# Fitting a minibinder to an acyl carrier protein

How do you cover a patch of leucines and isoleucines when charged groups, most of them acidic, lie all around it? Hydrocarbon readily sheds water, but a buried carboxylate needs a polar partner in exchange. This is the problem that our target, acyl carrier protein from Nitrosomonas marina, sets for a 71-residue minibinder.

The target: MSANKVVKGILSEKLGVDRRSIRMESRIGDDLGADSLKYLEIIIALESGLDIRIEDADAEKVVTVRDLLDVVRNEVDLKRQAKAA

The starting binder: MREAMIEAVRLSEAKPGPAGARPLIPLYREFLAEIAGQGNERERIQEFLDDLAEIQAEERAEMARRERRHN

Here is the predicted structure of the unmutated complex.
């Protein structure tokens, strides 16, 4: 399952928004309605669902769906590289 | 841990959305370290989130009481 699908699925589930309405430029707080606790829940769900650890500094910088996806993809890629080693 | 949770929630309410999560994420990392190896991680994490939600609700109720008192 692609990182894009996982990210959108978790955003849809935790925030109660239609997955099809989520855009890369959507702001997770302002546009999709996440408060701080919901955002923490999203991070926890992503780490569990993808078996990754998102760096605190990276999680803190996220504003948009694109930002979140970029951080998640980077961690998935690093995990894949570590396994191939 | 309870006192740290209250402080982090208060700080998180100062900013909307993901920016408010800045004090919460390190607290969660500390919590994970404390429960490492104990089992039932999923249940313990849910209890942690439930506790944060309870504290958040109390903070918001206190802010609402302040607004009514002023009015």
């Amino acid at each position: 399952m692609s990182a894009n699908k996982v990210v959108k699925g978790i955003l849809s589930e935790k925030l109660g928004v239609d997955r099809r309405s989520i855009r890369m430029e959507s702001r997770i707080g302002d546009d999709l309605g996440a408060d701080s606790l919901k955002y923490l829940e999203i991070i926890i769900a992503l780490e569990s669902g993808l078996d990754i650890r998102i760096e605190d500094a990276d999680a803190e910088k996220v504003v948009t769906v694109r930002d979140l996806l970029d951080v998640v993809r980077n961690e998935v890629d690093l995990k894949r590289q570590a396994k191939a080693a | 841990m309870r006192e740290a949770m209250i402080e982090a929630v208060r700080l998180s309410e100062a900013k909307p959305g993901p920016a408010g999560a800045r004090p919460l994420i390190p607290l969660y990392r500390e919590f994970l370290a404390e429960i490492a190896g104990q089992g039932n991680e999923r249940e313990r994490i849910q209890e942690f989130l439930d506790d944060l939600a309870e504290i958040q609700a109390e903070e918001r109720a206190e802010m609402a009481r302040r607004e009514r008192r002023h009015n």

All structures and binding effects here are computed, not measured in a laboratory. Each step makes mutations in the best binder so far, which we call the reference.

## The rim and the surface beyond it

What's the verdict on p.Leu24Ile + p.Gln56Leu? Unfavourable, with weaker predicted binding. Binder Gln56 packs against target Leu37 and hydrogen-bonds to target Asp35; leucine, having no polar group, keeps only the packing. At binder position 24, leucine rests on target Ser36, which isoleucine merely grazes. Either loss could be responsible.

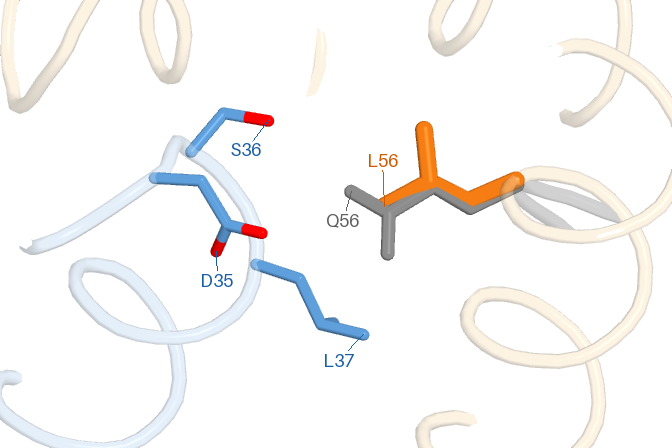
The p.Gln56Leu site, with the old side chain gray, the new one orange, and target Asp35, Ser36 and Leu37 blue. The close-ups each come from a single predicted structure, whose polar contacts are dashed; the description keeps to bonds found in a majority of the models.

Would p.Glu30Arg + p.Met63Gln compromise the binder's hold? Unlikely; the modelled hold stays about the same. Neither position has a steady contact with the target before or after, and the reference stands.

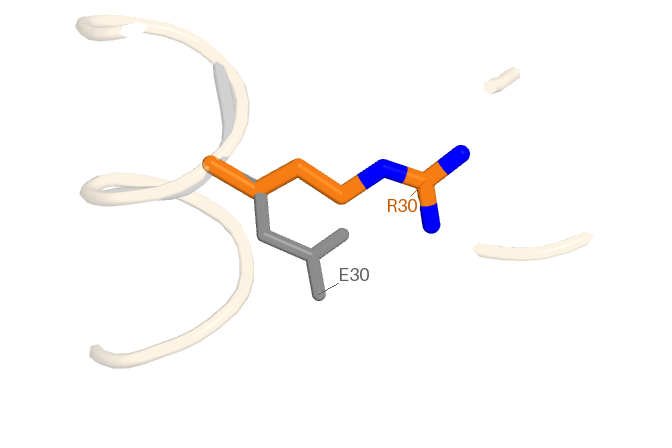
The p.Glu30Arg site, with no target residue near enough to draw.

Is p.Glu30Arg + p.Glu59Tyr worse at binding than the reference? No, it's predicted to be better, and both mutations carry forward. Contacts don't explain this, since neither site steadily touches the target. Removing two negative charges may ease repulsion from an acidic partner, although p.Glu30Arg brings no gain in its previous pairing.

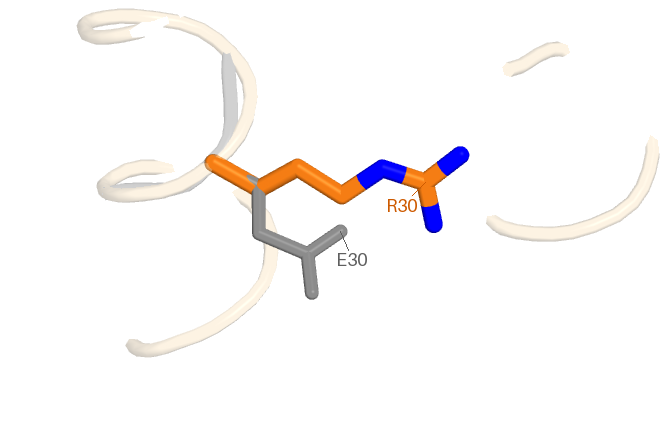
Another view of p.Glu30Arg, again without target residues in range.

## Helix 2 and the target's charged edge

Is p.Leu24Met + p.Arg29Leu worth synthesizing if you want tighter binding? No, it's expected to bind far worse. Binder Arg29 forms salt bridges with target Glu47 and Asp56 and hydrogen-bonds to the backbone of target Ile54; leucine only brushes Asp56. Methionine shifts position 24 from target Ser36 to Leu40, and binder Ser12 and Gln56 also lose their hydrogen bonds.

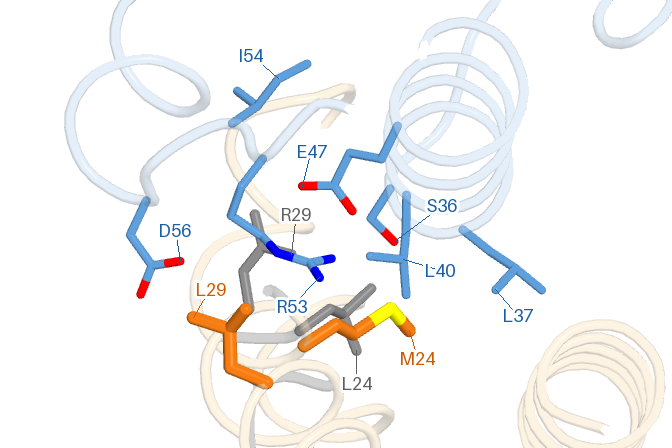
The p.Leu24Met + p.Arg29Leu sites, with target Ser36, Leu40, Glu47, Ile54 and Asp56.

What should we make of p.Gly17His + p.Arg29Glu? Predicted binding weakens. Glutamate pairs with target Arg53, but gives up arginine's polar links and sits near the like-charged target Asp56. Histidine trades glycine's backbone hydrogen bond to target Ser36 for one to the backbone of target Val62, and leans on target Tyr39. These new contacts apparently fall short of compensating.

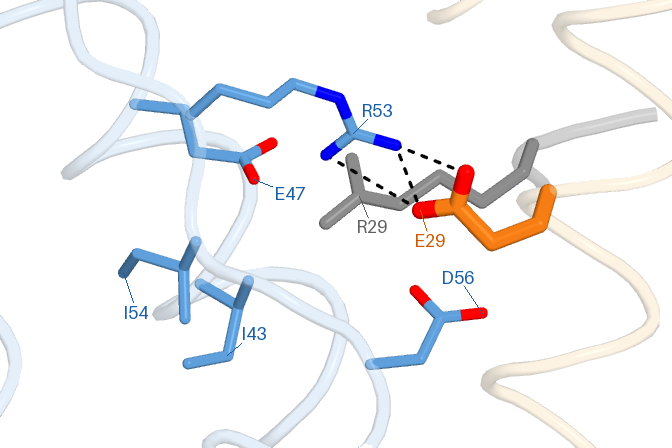
The p.Arg29Glu site among target Glu47, Arg53 and Asp56.

Would p.Arg29Met + p.Arg60Asn loosen the binder's grip? Yes, severely, according to the prediction. Methionine lies against target Asp56 with no charge to offer, while asparagine loses the salt bridge from binder Arg60 to target Asp35. Giving up charge pairs at two separate places plausibly accounts for the damage.

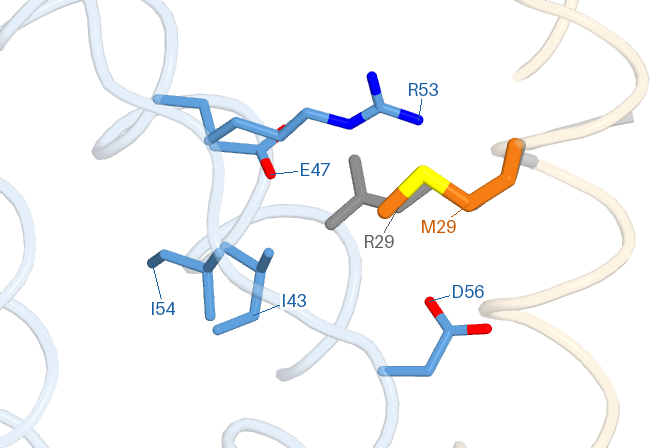
The p.Arg29Met site beside target Glu47, Ile54 and Asp56.

## The middle of the interface

Does p.Ala14Arg + p.Ile25Leu bind worse than the reference? No, computed binding improves, and this becomes the reference. Binder Ile25 packs against target Asp56; leucine, branching farther from the backbone, also reaches target Ala59. Binder Arg14 finds no steady partner, though its charge could help from a distance, so the credit remains unassigned.

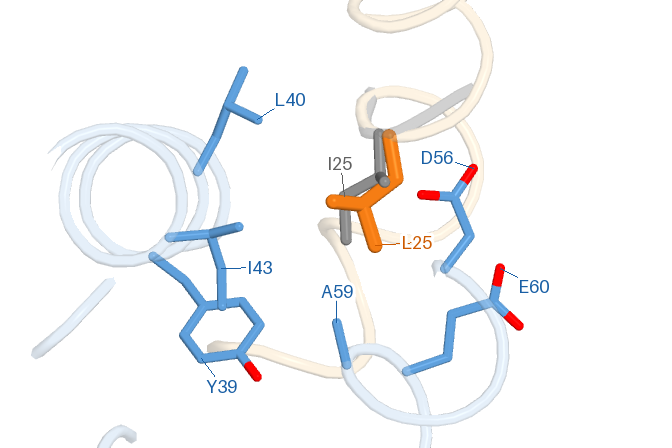
The p.Ile25Leu site facing target Leu40, Ile43, Asp56 and Ala59.

Is p.Pro18Tyr + p.Leu25Pro worth making for tighter binding? No, predicted binding is much weaker. Tyrosine gains hydrogen bonds to target Tyr39 and the Val62 backbone, but leaves target Ile28. Proline at 25 only skims target Leu40 and Asp56 and, lacking a backbone NH, may also disturb binder helix 2.

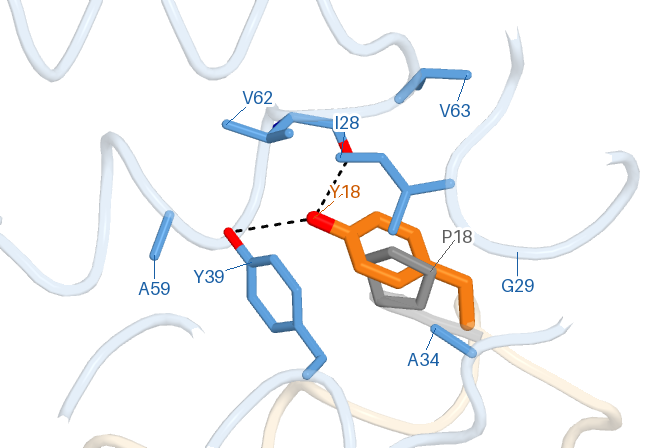
The p.Pro18Tyr site with target Ile28, Tyr39 and Val62.

What's the verdict on p.Leu25Arg + p.Phe48Ile? Strongly unfavourable for modelled binding. Arginine keeps leucine's partners and even adds a salt bridge to target Asp56. But position 48 loses its faint contact with target Leu40, while binder Ile45 and Leu49 come away from target Ile44 and Leu40, respectively. The lost hydrophobic packing may outweigh the new charge pair.

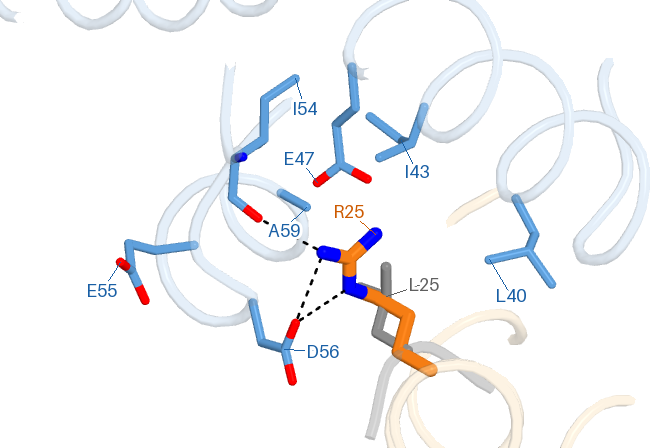
The p.Leu25Arg site with target Leu40, Asp56 and Ala59.

Would p.Pro26Glu + p.Gln38Leu compromise the hold? Unlikely; it's predicted to tighten, and we keep both. Position 26 still just grazes target Asp56, and loop position 38 has no steady contact. Yet binder Arg22, Leu24 and Leu25 gain packing against target Asp56, Leu37 and Leu40, respectively. Perhaps removing a proline lets helix 2 seat better, though this pair cannot establish that.

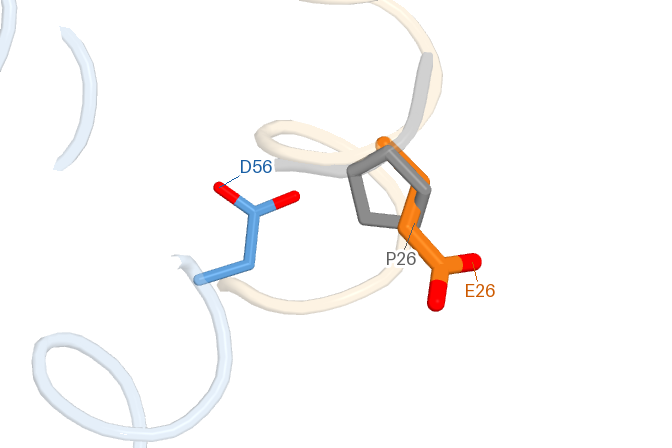
The p.Pro26Glu site near target Asp56.

## Along the target's hydrophobic helix

Is p.Gly20Ser + p.Leu49Ser a poorer binder than the reference? Yes, far poorer in the prediction. Binder Leu49 nestles against target Leu40, Glu41 and Ile44, whereas small, polar serine scarcely reaches Glu41. Binder Arg22 and Leu25 lose packing too. Position 20 brushes target Ser36 either way, making the missing leucine the likelier cause.

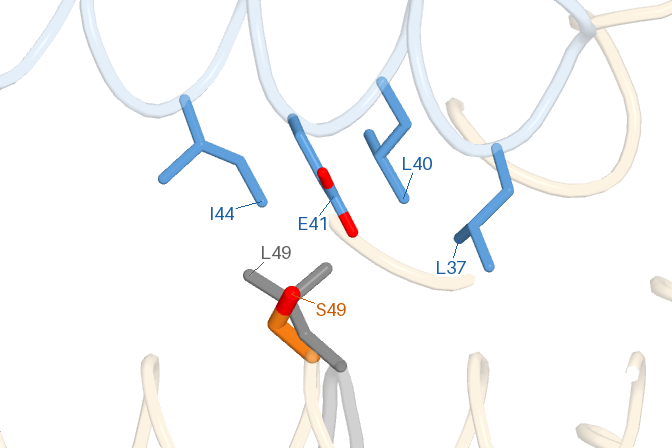
The p.Leu49Ser site opposite target Leu40, Glu41 and Ile44.

Should you synthesize p.Gly17Lys + p.Leu52Phe for a firmer hold? No, computed binding falls sharply. Lysine settles against target Asp35, and phenylalanine keeps target Leu37 while adding Leu40, but binder Leu25 loses target Asp56. The contacts hardly explain so large a drop; extra bulk or the loss of a flexible loop glycine may strain the fit.

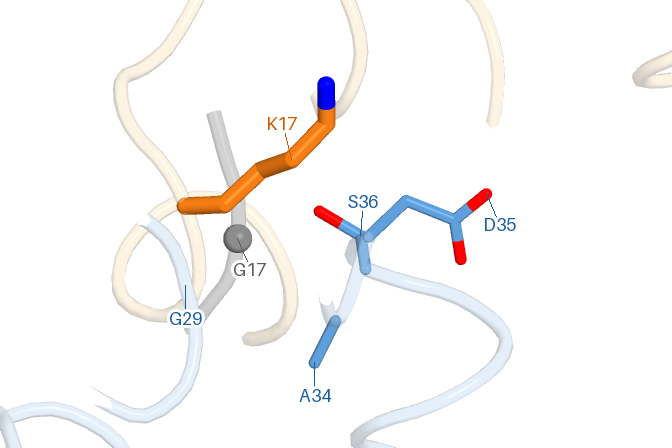
The p.Gly17Lys site beside target Ala34, Asp35 and Ser36.

How does p.Ala21Gly + p.Leu25Ile fare? Unfavourably, with weaker binding expected. Binder Ala21 sits against target Ser36 and Tyr39; without its methyl group, only a glancing touch on Ser36 remains. Isoleucine meets target Tyr39 in place of Leu40, Ile43 and Asp56. This fits a preference for leucine, though glycine could also destabilize the helix.

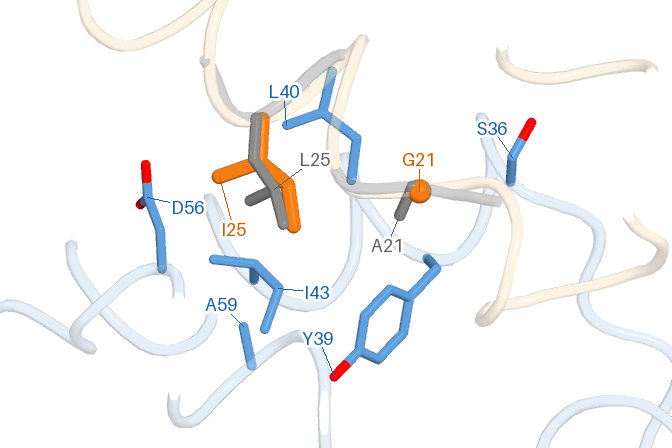
The p.Ala21Gly + p.Leu25Ile sites with target Ser36, Tyr39, Leu40, Ile43 and Asp56.

## The flanks of the site

Would p.Arg42Glu + p.Ala53Ser weaken the grip? Probably not; predicted binding is about level, and neither mutation is kept. The charge reversal occurs where there is no steady contact, and serine, like alanine, only skims target Leu37.

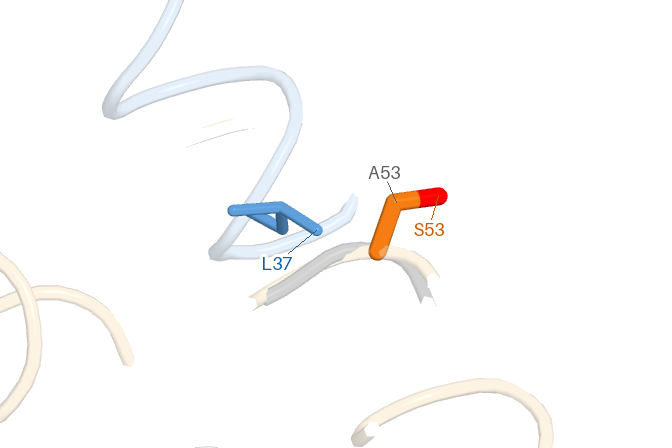
The p.Ala53Ser site next to target Leu37.

Is p.Leu32Arg + p.Ala53Leu worse than the reference? No, their modelled binding is comparable, so the reference stays. Position 32 has no lasting contact in either form. Binder Leu53 now packs against target Leu37, which may offer little more because binder Leu24, Leu52 and Gln56 already cover it.

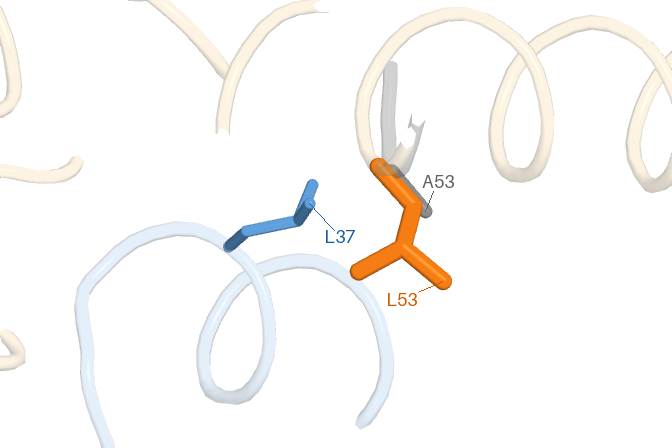
The p.Ala53Leu site next to target Leu37.

Is p.Arg22Val + p.Arg60His worth making if affinity is your goal? No, it's predicted to bind worse. Valine still touches target Glu60 but cannot form arginine's salt bridge, and the shorter histidine loses the bridge to target Asp35. Binder positions 22 and 25 also release target Asp56. Lost charge pairing is again a reasonable explanation.

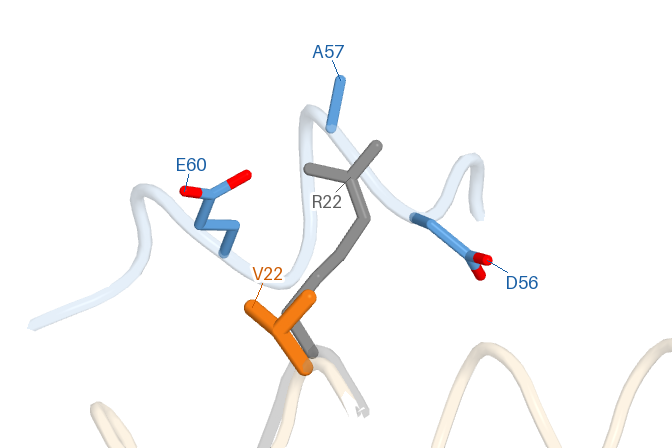
The p.Arg22Val site with target Asp56, Ala57 and Glu60.

## The whole interface

The best design carries p.Ala14Arg + p.Ile25Leu + p.Pro26Glu + p.Glu30Arg + p.Gln38Leu + p.Glu59Tyr. It is predicted to bind far better than the start, with a confidently modelled interface.

Its sequence: MREAMIEAVRLSERKPGPAGARPLLELYRRFLAEIAGLGNERERIQEFLDDLAEIQAEYRAEMARRERRHN

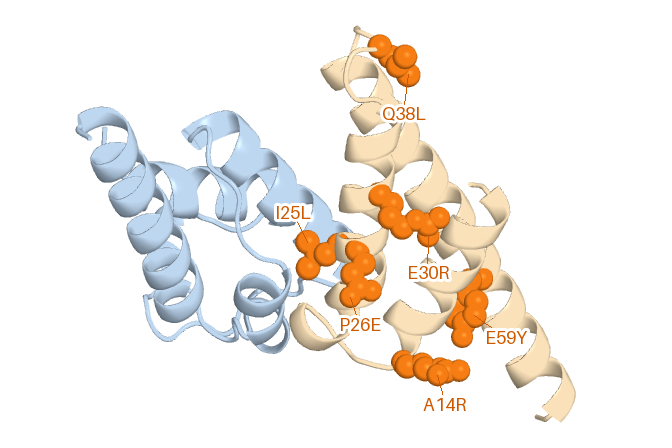
The final complex, with the target pale blue, the binder pale orange, and side chains that differ from the start as orange spheres.

So what does this target want? Paired mutations make single-residue lessons tentative, but the predictions favor a hydrophobic centre: binder Leu24, Leu25, Tyr28, Ile45, Leu49 and Leu52 over target Leu37, Leu40, Ile43 and Ile44, with compact binder Pro18 and Ala21 against target Tyr39.

Around it, they favor partners for the carboxylates: binder Arg29 for target Glu47 and Asp56, binder Arg22 for target Glu60, and binder Gln56 and Arg60 for target Asp35. They also lean toward keeping binder Gly17 and leaving proline out of positions 25 and 26. Avoid replacing those arginines, putting polar groups at binder positions 25 or 49, or adding bulk that wins a new contact at the expense of existing packing.